# Side chains at an antibody interface with a DUF493 protein

The target was a bacterial DUF493 domain-containing protein: MQMIFDSENNKPQIIYPCKWSYKIIGTNIQQMITAVEEIVKDLEYDLTPSNISRRGKYFSLNVNVIVPSEIVRNLIFQNLSKHSAINFVI

The starting antibody Fv, with its heavy chain (HC) and light chain (LC) each numbered sequentially, was: VH: EVQLVQSGAEVKKPGESLKISCKGSGYTTKYSPIGWVRQMPGKGLEWMGDIDQADSKTWYSEKFKVQVTISADKSISTAYLQWSSLKASDTAMYYCARLRNPMGTDYAYWGQGTLVTVSS VL: DIVMTQTPLSLSVTPGQPASISCRSSQSLVDDNGDNLLHWYLQKPGQSPQLLIYEASNRFEGVPDRFSGSGSGTDFTLKISRVEAEDVGVYYCMQGLEYPQTFGQGTKVEIK

Predicted starting complex, target first:
Amino acid sequence: MQMIFDSENNKPQIIYPCKWSYKIIGTNIQQMITAVEEIVKDLEYDLTPSNISRRGKYFSLNVNVIVPSEIVRNLIFQNLSKHSAINFVI
Amino acid sequence: EVQLVQSGAEVKKPGESLKISCKGSGYTTKYSPIGWVRQMPGKGLEWMGDIDQADSKTWYSEKFKVQVTISADKSISTAYLQWSSLKASDTAMYYCARLRNPMGTDYAYWGQGTLVTVSS
Amino acid sequence: DIVMTQTPLSLSVTPGQPASISCRSSQSLVDDNGDNLLHWYLQKPGQSPQLLIYEASNRFEGVPDRFSGSGSGTDFTLKISRVEAEDVGVYYCMQGLEYPQTFGQGTKVEIK
């Protein structure tokens, strides 16, 4: 991920395209995988396993996506958050 | 921002029933489990149990398992703690708290507390 | 049940001086992922508990960097590099590894 610092606003600017990571949490690993494939299907992405919750109910997955813009980055977040297979997005 | 708002203080007599509530707001995604914590006057914190609002699955401390019922109504984002028959020893502050996320075990968000006083 | 033992139970600190609180568990708090499921809370007078440190060493958002957590397995420490008046209250450690989740007895921190 490439970033530049905007001195006038004193905050980083993200250079696109870039690799962006989401962590998704759900109760059914296969349905979570399917949800990711539906949402990011036209983009370069990968999934890496993460953890199972202590209660044994929840799974997490890391979703790494090459995003072309902030608009697409935010749209992916919104679609992951709304998807019935996904309980929480970090 | 995430907020948990509890029902108001209660003054009850032994043998009466009581149901107190914990309403969550400020979530942009689905809920994390809610726990209940007791603090007797001048004492420390005691975990009573958790509920996952998604399917109403509950976990209880053995100490509290037969004394209280934990429930939820996810349509109004509310968890409940209830007694069928209060005792004077139930006098305490009761907090609800929400896990930071479903993968963790730390309570990041806390209600303001509900003081329950049970006296003759 | 996992017993959580805090020391000291009471601490009187001159403003600007460091403070250190120890928490010991009766068994290891390391989960299958290698994470230490030990959390620190502060309850200020008349307030609800608030999360300070989660999973032994991570500061929760908004917590000042003068608070730090360390340790692993069974022995954990909360440090305040320079105590301020607003840090007064009771500090609790909590384990999240096994049901029932359990708290330490609390450490009351006062300004002298």

All structures and binding outcomes here were computed, not measured.

## CDR-H1 and its neighboring loops

Trial 1 introduced HC p.Lys30Tyr + HC p.Asn101Trp + LC p.Asn33Glu. The starting design could not be placed reliably on the target, so the old residues' contacts were unknown. The mutant was expected to bind less avidly than the start, which remained the running best. Its placement was also uncertain, leaving no contacts to explain the decline.

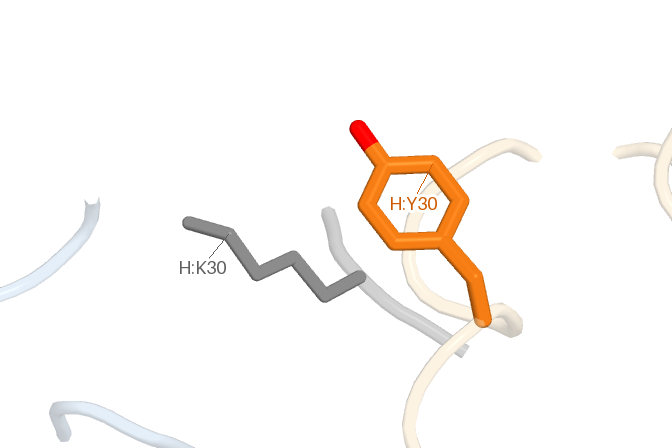
HC p.Lys30Tyr, with the old binder laid onto the new pose, the old side chain gray and the new orange; target residues, blue in other close-ups, were too distant to draw. Only one of the repeated predictions is pictured each time, with dashes for its possible hydrogen bonds; the text counts only contacts that most of the models share.

Trial 2 applied HC p.Lys30Gln + HC p.Asp55Leu to the same unplaced start. In silico, this looked like a large upgrade, and both mutations were carried forward. HC Gln30 lay against target Ser81, Phe88 and Val89 and hydrogen-bonded to the Val89 backbone, while HC Leu55 rested on target Lys57 and Tyr58. An amide can pair with exposed backbone, and leucine suits an aromatic ring and lysine's carbon chain, so either mutation may have helped.

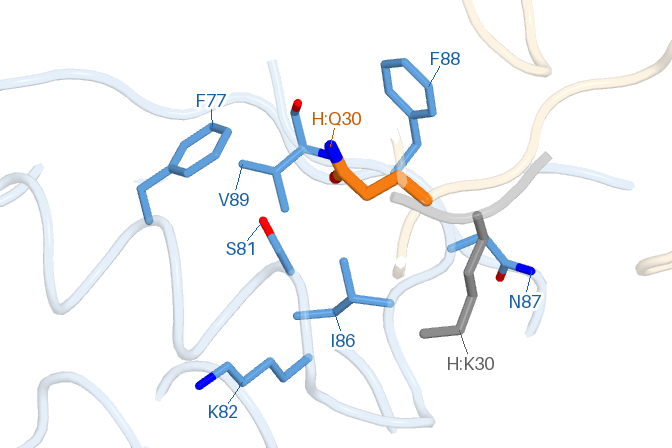
HC p.Lys30Gln among target residues including Ser81, Phe88 and Val89.

Trial 3 combined HC p.Gln30Lys + LC p.Asn33Tyr. The glutamine had bonded to target Val89, and the asparagine had touched target Asn51 and bonded to the Ile52 backbone. The pair was predicted to disfavor binding and was dropped. HC Lys30 shifted to target Lys82 and Asn87, bonding to the backbone of His83 and Ile86, while LC Tyr33 kept the asparagine's contacts. Losing the glutamine's hold was a possible cost, though neither mutation was tested alone.

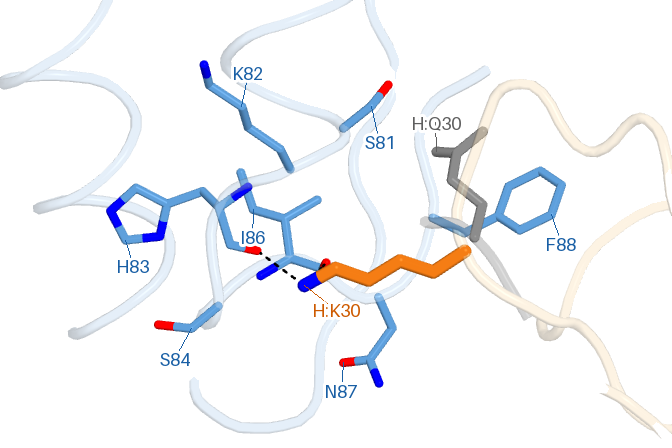
HC p.Gln30Lys beside target Lys82, His83, Ile86 and Asn87.

Trial 4 made HC p.Gln30Phe + HC p.Ser32Val + HC p.Met103Tyr. The glutamine had met target Ser81, Phe88 and Val89, and the serine had grazed Phe88. The methionine, in CDR-H3, had nestled among target Ile25, Asn51 to Ser53, and Tyr58 to Ser60. Compared with the running best, the variant showed a large loss of predicted affinity. It could not be placed with confidence. A rigid ring may have fitted poorly where flexible methionine had sat, although the other mutations could have contributed.

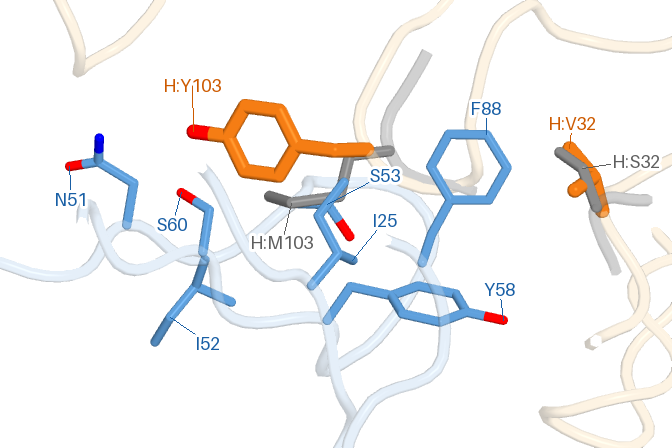
HC p.Met103Tyr + HC p.Ser32Val with target Ile25, Asn51, Ile52, Ser53, Tyr58, Ser60 and Phe88.

Trial 5 tested HC p.Thr29Arg + HC p.Leu55Asp. The threonine had touched target Lys82 and bonded to the Ser81 backbone, and the leucine had covered target Lys57 and Tyr58. In the model, this variant engaged the target about as strongly as the running best did, and it was not kept. HC Arg29 added a bond to the target Lys82 backbone, HC Asp55 and Asp52 formed salt bridges with target Lys57, and HC Trp59 reached target Arg55. These gains may simply have offset the lost leucine packing.

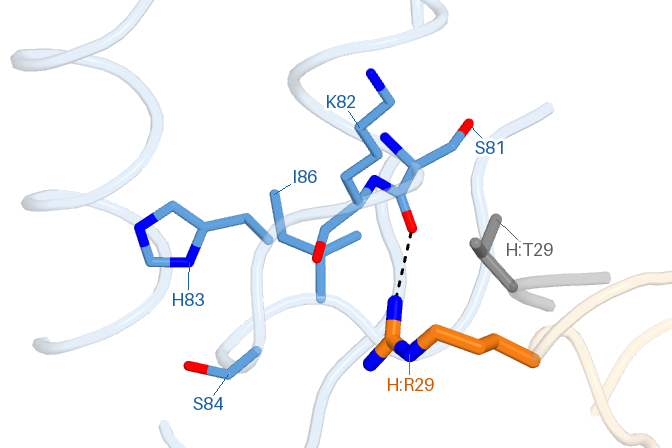
HC p.Thr29Arg near target Ser81, Lys82 and His83.

## Around the target's Asn51 to Tyr58 loop

Trial 6 paired HC p.Asp52Gly + LC p.Gly96Ala. The aspartate had hydrogen-bonded to target Tyr58, and the glycine had brushed target Arg54. The model suggested that the pair severely hindered recognition, and it was discarded. No dependable arrangement emerged. Removing the aspartate's bond or crowding CDR-L3 with a methyl group could each have been responsible.

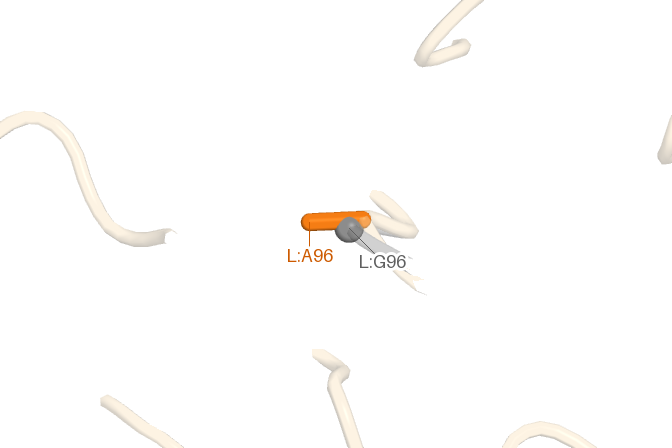
LC p.Gly96Ala, with the variant laid onto the earlier design's pose and no target residue near enough to draw.

Trial 7 brought together HC p.Ser32Val + LC p.Asn33Tyr + LC p.Tyr99Asp. The serine had grazed target Phe88, the asparagine had met target Asn51 and the Ile52 backbone, and the tyrosine had leaned on target Arg55. The mutant was expected to bind more avidly, and it became the running best.

HC Val32 now packed against target Phe88, LC Tyr33 added packing on target Ile52, and LC Asp99 formed salt bridges with target Arg54 and Arg55. HC Gln30 let go as HC Tyr27 and Thr28 moved onto target Phe88, with that tyrosine bonding to the target Val89 backbone. Better nonpolar cover and charge pairing were both plausible reasons, but their shares could not be separated.

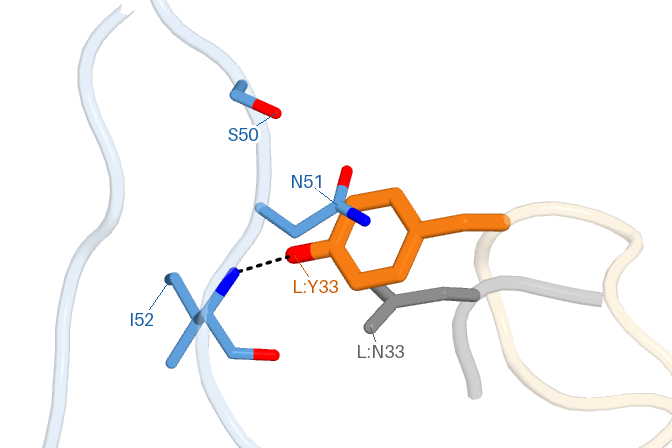
LC p.Asn33Tyr beside target Ser50, Asn51 and Ile52.

Trial 8 altered CDR-H2 with HC p.Asp50Gly + HC p.Leu55Phe. The aspartate had formed a salt bridge with target Arg55, and the leucine had rested on target Lys57 and Tyr58. Checked in silico, the pair looked like a large downgrade and was set aside. HC Gly50 made no lasting contact, while HC Phe55 kept the leucine's partners and added target Thr27. Elsewhere, the LC Leu97 backbone bonded to target Arg54, HC Lys57 was no longer close to the like-charged target Lys57, and HC Tyr27 left target Phe88 and Val89. The lost salt bridge, perhaps with the CDR-H1 losses, probably outweighed the gains.

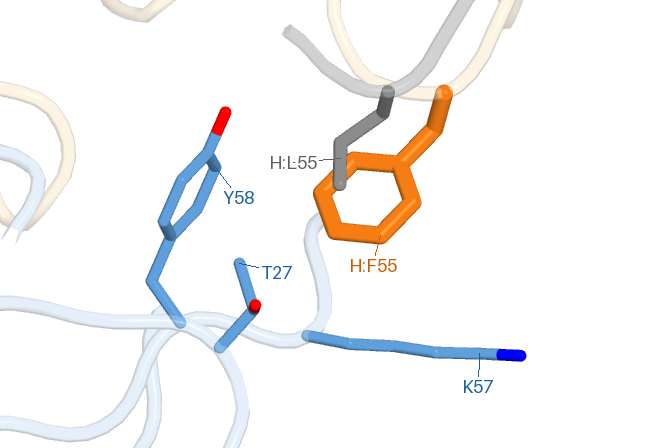
HC p.Leu55Phe with target Thr27, Lys57 and Tyr58.

## Around the target's Phe88 strand

Trial 9 made HC p.Tyr27Phe + HC p.Thr28Tyr + HC p.Pro102Leu. Each old residue had touched target Phe88. The tyrosine had also bonded to the target Val89 backbone, and the proline had lain against target Ile25 and Tyr58. These mutations were predicted to strongly disfavor binding and were not kept. The modeled complex was too uncertain to read. Proline supplies a compact nonpolar surface and restrains the backbone, so its loss may have unsettled CDR-H3, though the CDR-H1 mutations were also suspects.

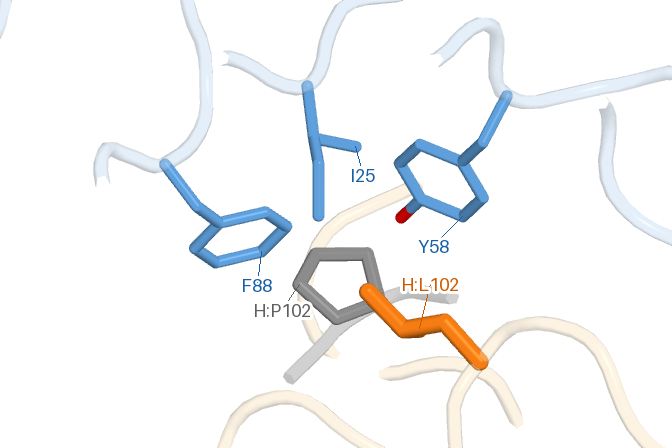
HC p.Pro102Leu with target Ile25, Tyr58 and Phe88.

Trial 10 combined HC p.Gln30Lys + LC p.Leu97Tyr. The glutamine by then had no stable partner, and the leucine only skimmed target Arg54. Compared with the running best, the variant showed a gain in predicted affinity, and both mutations were carried forward.

HC Lys30 lay against target Lys82 and Asn87 and bonded to the backbone of His83 and Ile86, while HC Tyr27 and Thr28 lost their hold on the strand. LC Tyr97 scarcely touched target Arg54. Lysine's amino group suits backbone carbonyls, yet the same contacts had accompanied a decline in trial 3. The difference may have been that lysine now replaced an idle glutamine, although a contribution from LC Tyr97 could not be excluded.

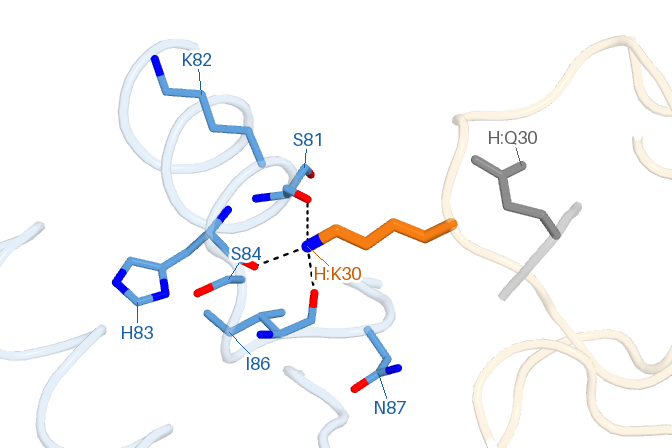
HC p.Gln30Lys near target Lys82, His83, Ile86 and Asn87, with the old binder laid onto the new pose.

## Target Tyr58 and the light-chain flank

Trial 11 tested HC p.Asp52Tyr + HC p.Asn101Ser + LC p.Tyr33Ile. The aspartate had touched and hydrogen-bonded to target Tyr58, the asparagine had met target Ile25 and Phe88, and the tyrosine had covered target Asn51 and Ile52. In the model, the variant engaged the target far less strongly than the running best did, and it was dropped. No new contacts could be assigned. Extra bulk beside target Tyr58 or reduced packing at the other sites might have explained the loss.

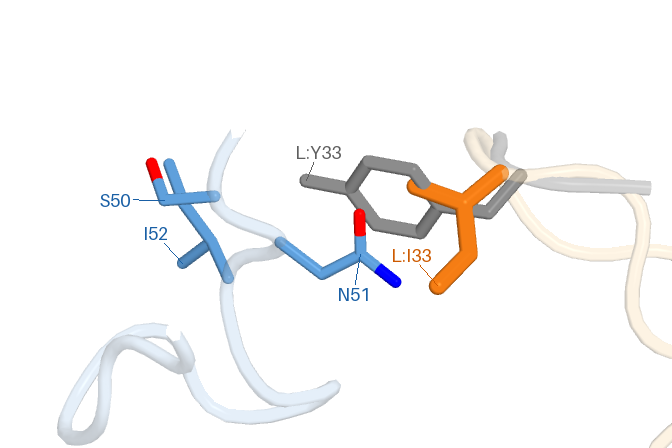
LC p.Tyr33Ile beside target Ser50, Asn51 and Ile52, with the variant laid onto the earlier design's pose.

Trial 12 introduced HC p.Val32Asp + LC p.Asp99Asn. The valine had packed against target Phe88, and the aspartate had paired with target Arg54 and Arg55. The model suggested that these mutations greatly hindered recognition, so the running best stood.

HC Asp32 found no steady partner, and LC Asn99 only brushed target Arg55. HC Thr105 and LC Tyr97 gained contact with target Arg54, but LC Gly96 lost its backbone bond to that arginine, and LC Tyr33 stopped packing on target Ile52. Charge had been added beside a nonpolar ring and removed beside the arginines, and either change could have been costly.

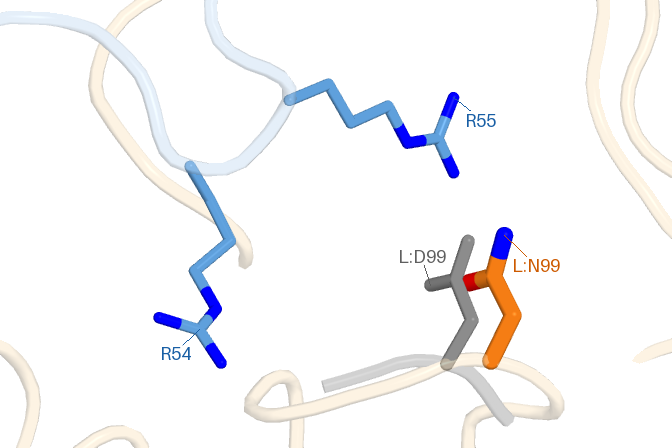
LC p.Asp99Asn with target Arg54 and Arg55.

Trial 13 paired HC p.Pro102Phe + LC p.Tyr33Asp. The proline had sat among target Ile25, Tyr58 and Phe88, and the tyrosine against target Asn51 and Ile52. The mutant was expected to bind far less avidly and was discarded. Its position on the target was unresolved. Phenylalanine may have overfilled the proline's site, while aspartate offered little to cover an isoleucine.

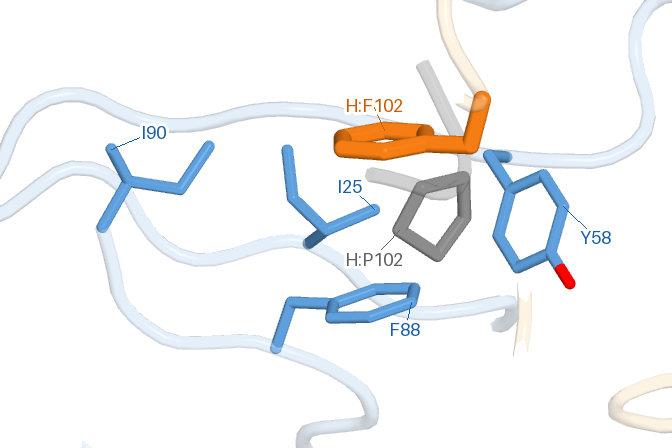
HC p.Pro102Phe among target Ile25, Tyr58, Phe88 and Ile90.

Trial 14 made HC p.Asp52Tyr + HC p.Pro102Leu. Both old residues had touched target Tyr58, the aspartate also through a hydrogen bond. In silico, this looked like a large downgrade and was not kept. No trustworthy complex was obtained. Both mutations had appeared in earlier steep declines, consistent with limited room around target Tyr58, though neither was isolated.

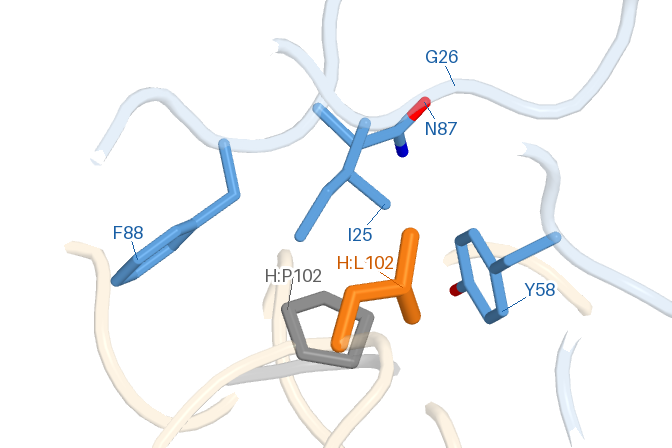
HC p.Pro102Leu near target Ile25, Tyr58 and Phe88, with the variant laid onto the earlier design's pose.

Trial 15 combined HC p.Asp52Phe + LC p.Glu98Asp. The aspartate had bonded to target Tyr58, whereas the glutamate had hardly reached target Arg54. The pair was predicted to strongly disfavor binding and was dropped. Again the binder could not be placed. Because the LC mutation was conservative and peripheral, losing HC Asp52 was the likelier cause. Glycine there had also accompanied a large loss, pointing to the aspartate's polar chemistry more than to size alone.

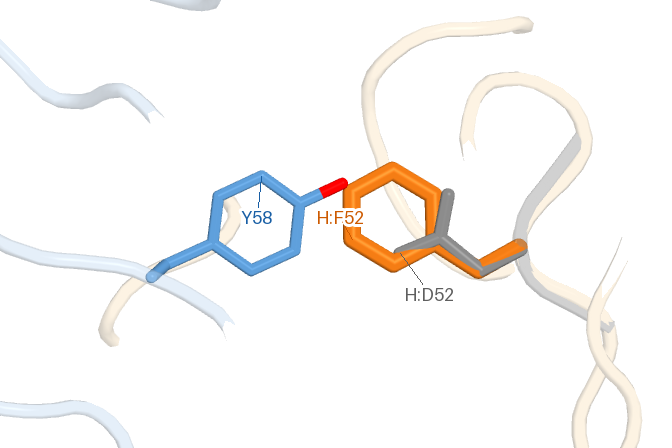
HC p.Asp52Phe beside target Tyr58, with the variant laid onto the earlier design's pose.

## The interface as a whole

The trial 10 variant ranked highest, with far better predicted binding than the start and a confidently modeled interface. It differed from the start by HC p.Ser32Val + HC p.Asp55Leu + LC p.Asn33Tyr + LC p.Leu97Tyr + LC p.Tyr99Asp, HC position 30 having returned to lysine.

Its sequence was: VH: EVQLVQSGAEVKKPGESLKISCKGSGYTTKYVPIGWVRQMPGKGLEWMGDIDQALSKTWYSEKFKVQVTISADKSISTAYLQWSSLKASDTAMYYCARLRNPMGTDYAYWGQGTLVTVSS VL: DIVMTQTPLSLSVTPGQPASISCRSSQSLVDDYGDNLLHWYLQKPGQSPQLLIYEASNRFEGVPDRFSGSGSGTDFTLKISRVEAEDVGVYYCMQGYEDPQTFGQGTKVEIK

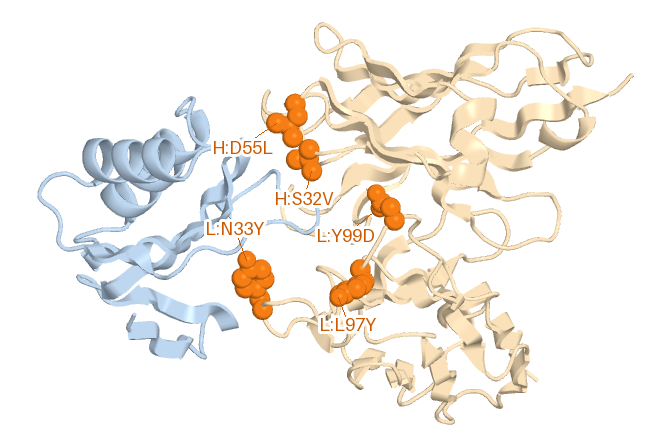
The whole final complex, with the target pale blue, the binder pale orange and the side chains that differ from the start as orange spheres.

The predictions favored a center of compact or flexible side chains: HC Val32, Asn101 and Pro102 over the patch formed by target Ile25, Tyr58 and Phe88, with HC Met103 reaching toward target Ile52 and Phe59. They also favored well-placed acids, with HC Asp50 at target Arg55, LC Asp99 at target Arg54 and Arg55, and HC Asp52 hydrogen-bonded to target Tyr58. LC Tyr33 covered target Ile52, and the LC Gly96 backbone held target Arg54.

The edges appeared more adaptable. HC position 55 accommodated leucine or, alongside HC Arg29, aspartate. At HC position 30, the favored designs carried a side chain able to bond to target backbone, glutamine or lysine depending on context.

Although mutations were always tested in groups, the predictions argued against removing those acids, putting charge against target Phe88, or placing bulkier side chains at HC positions 52, 102 and 103.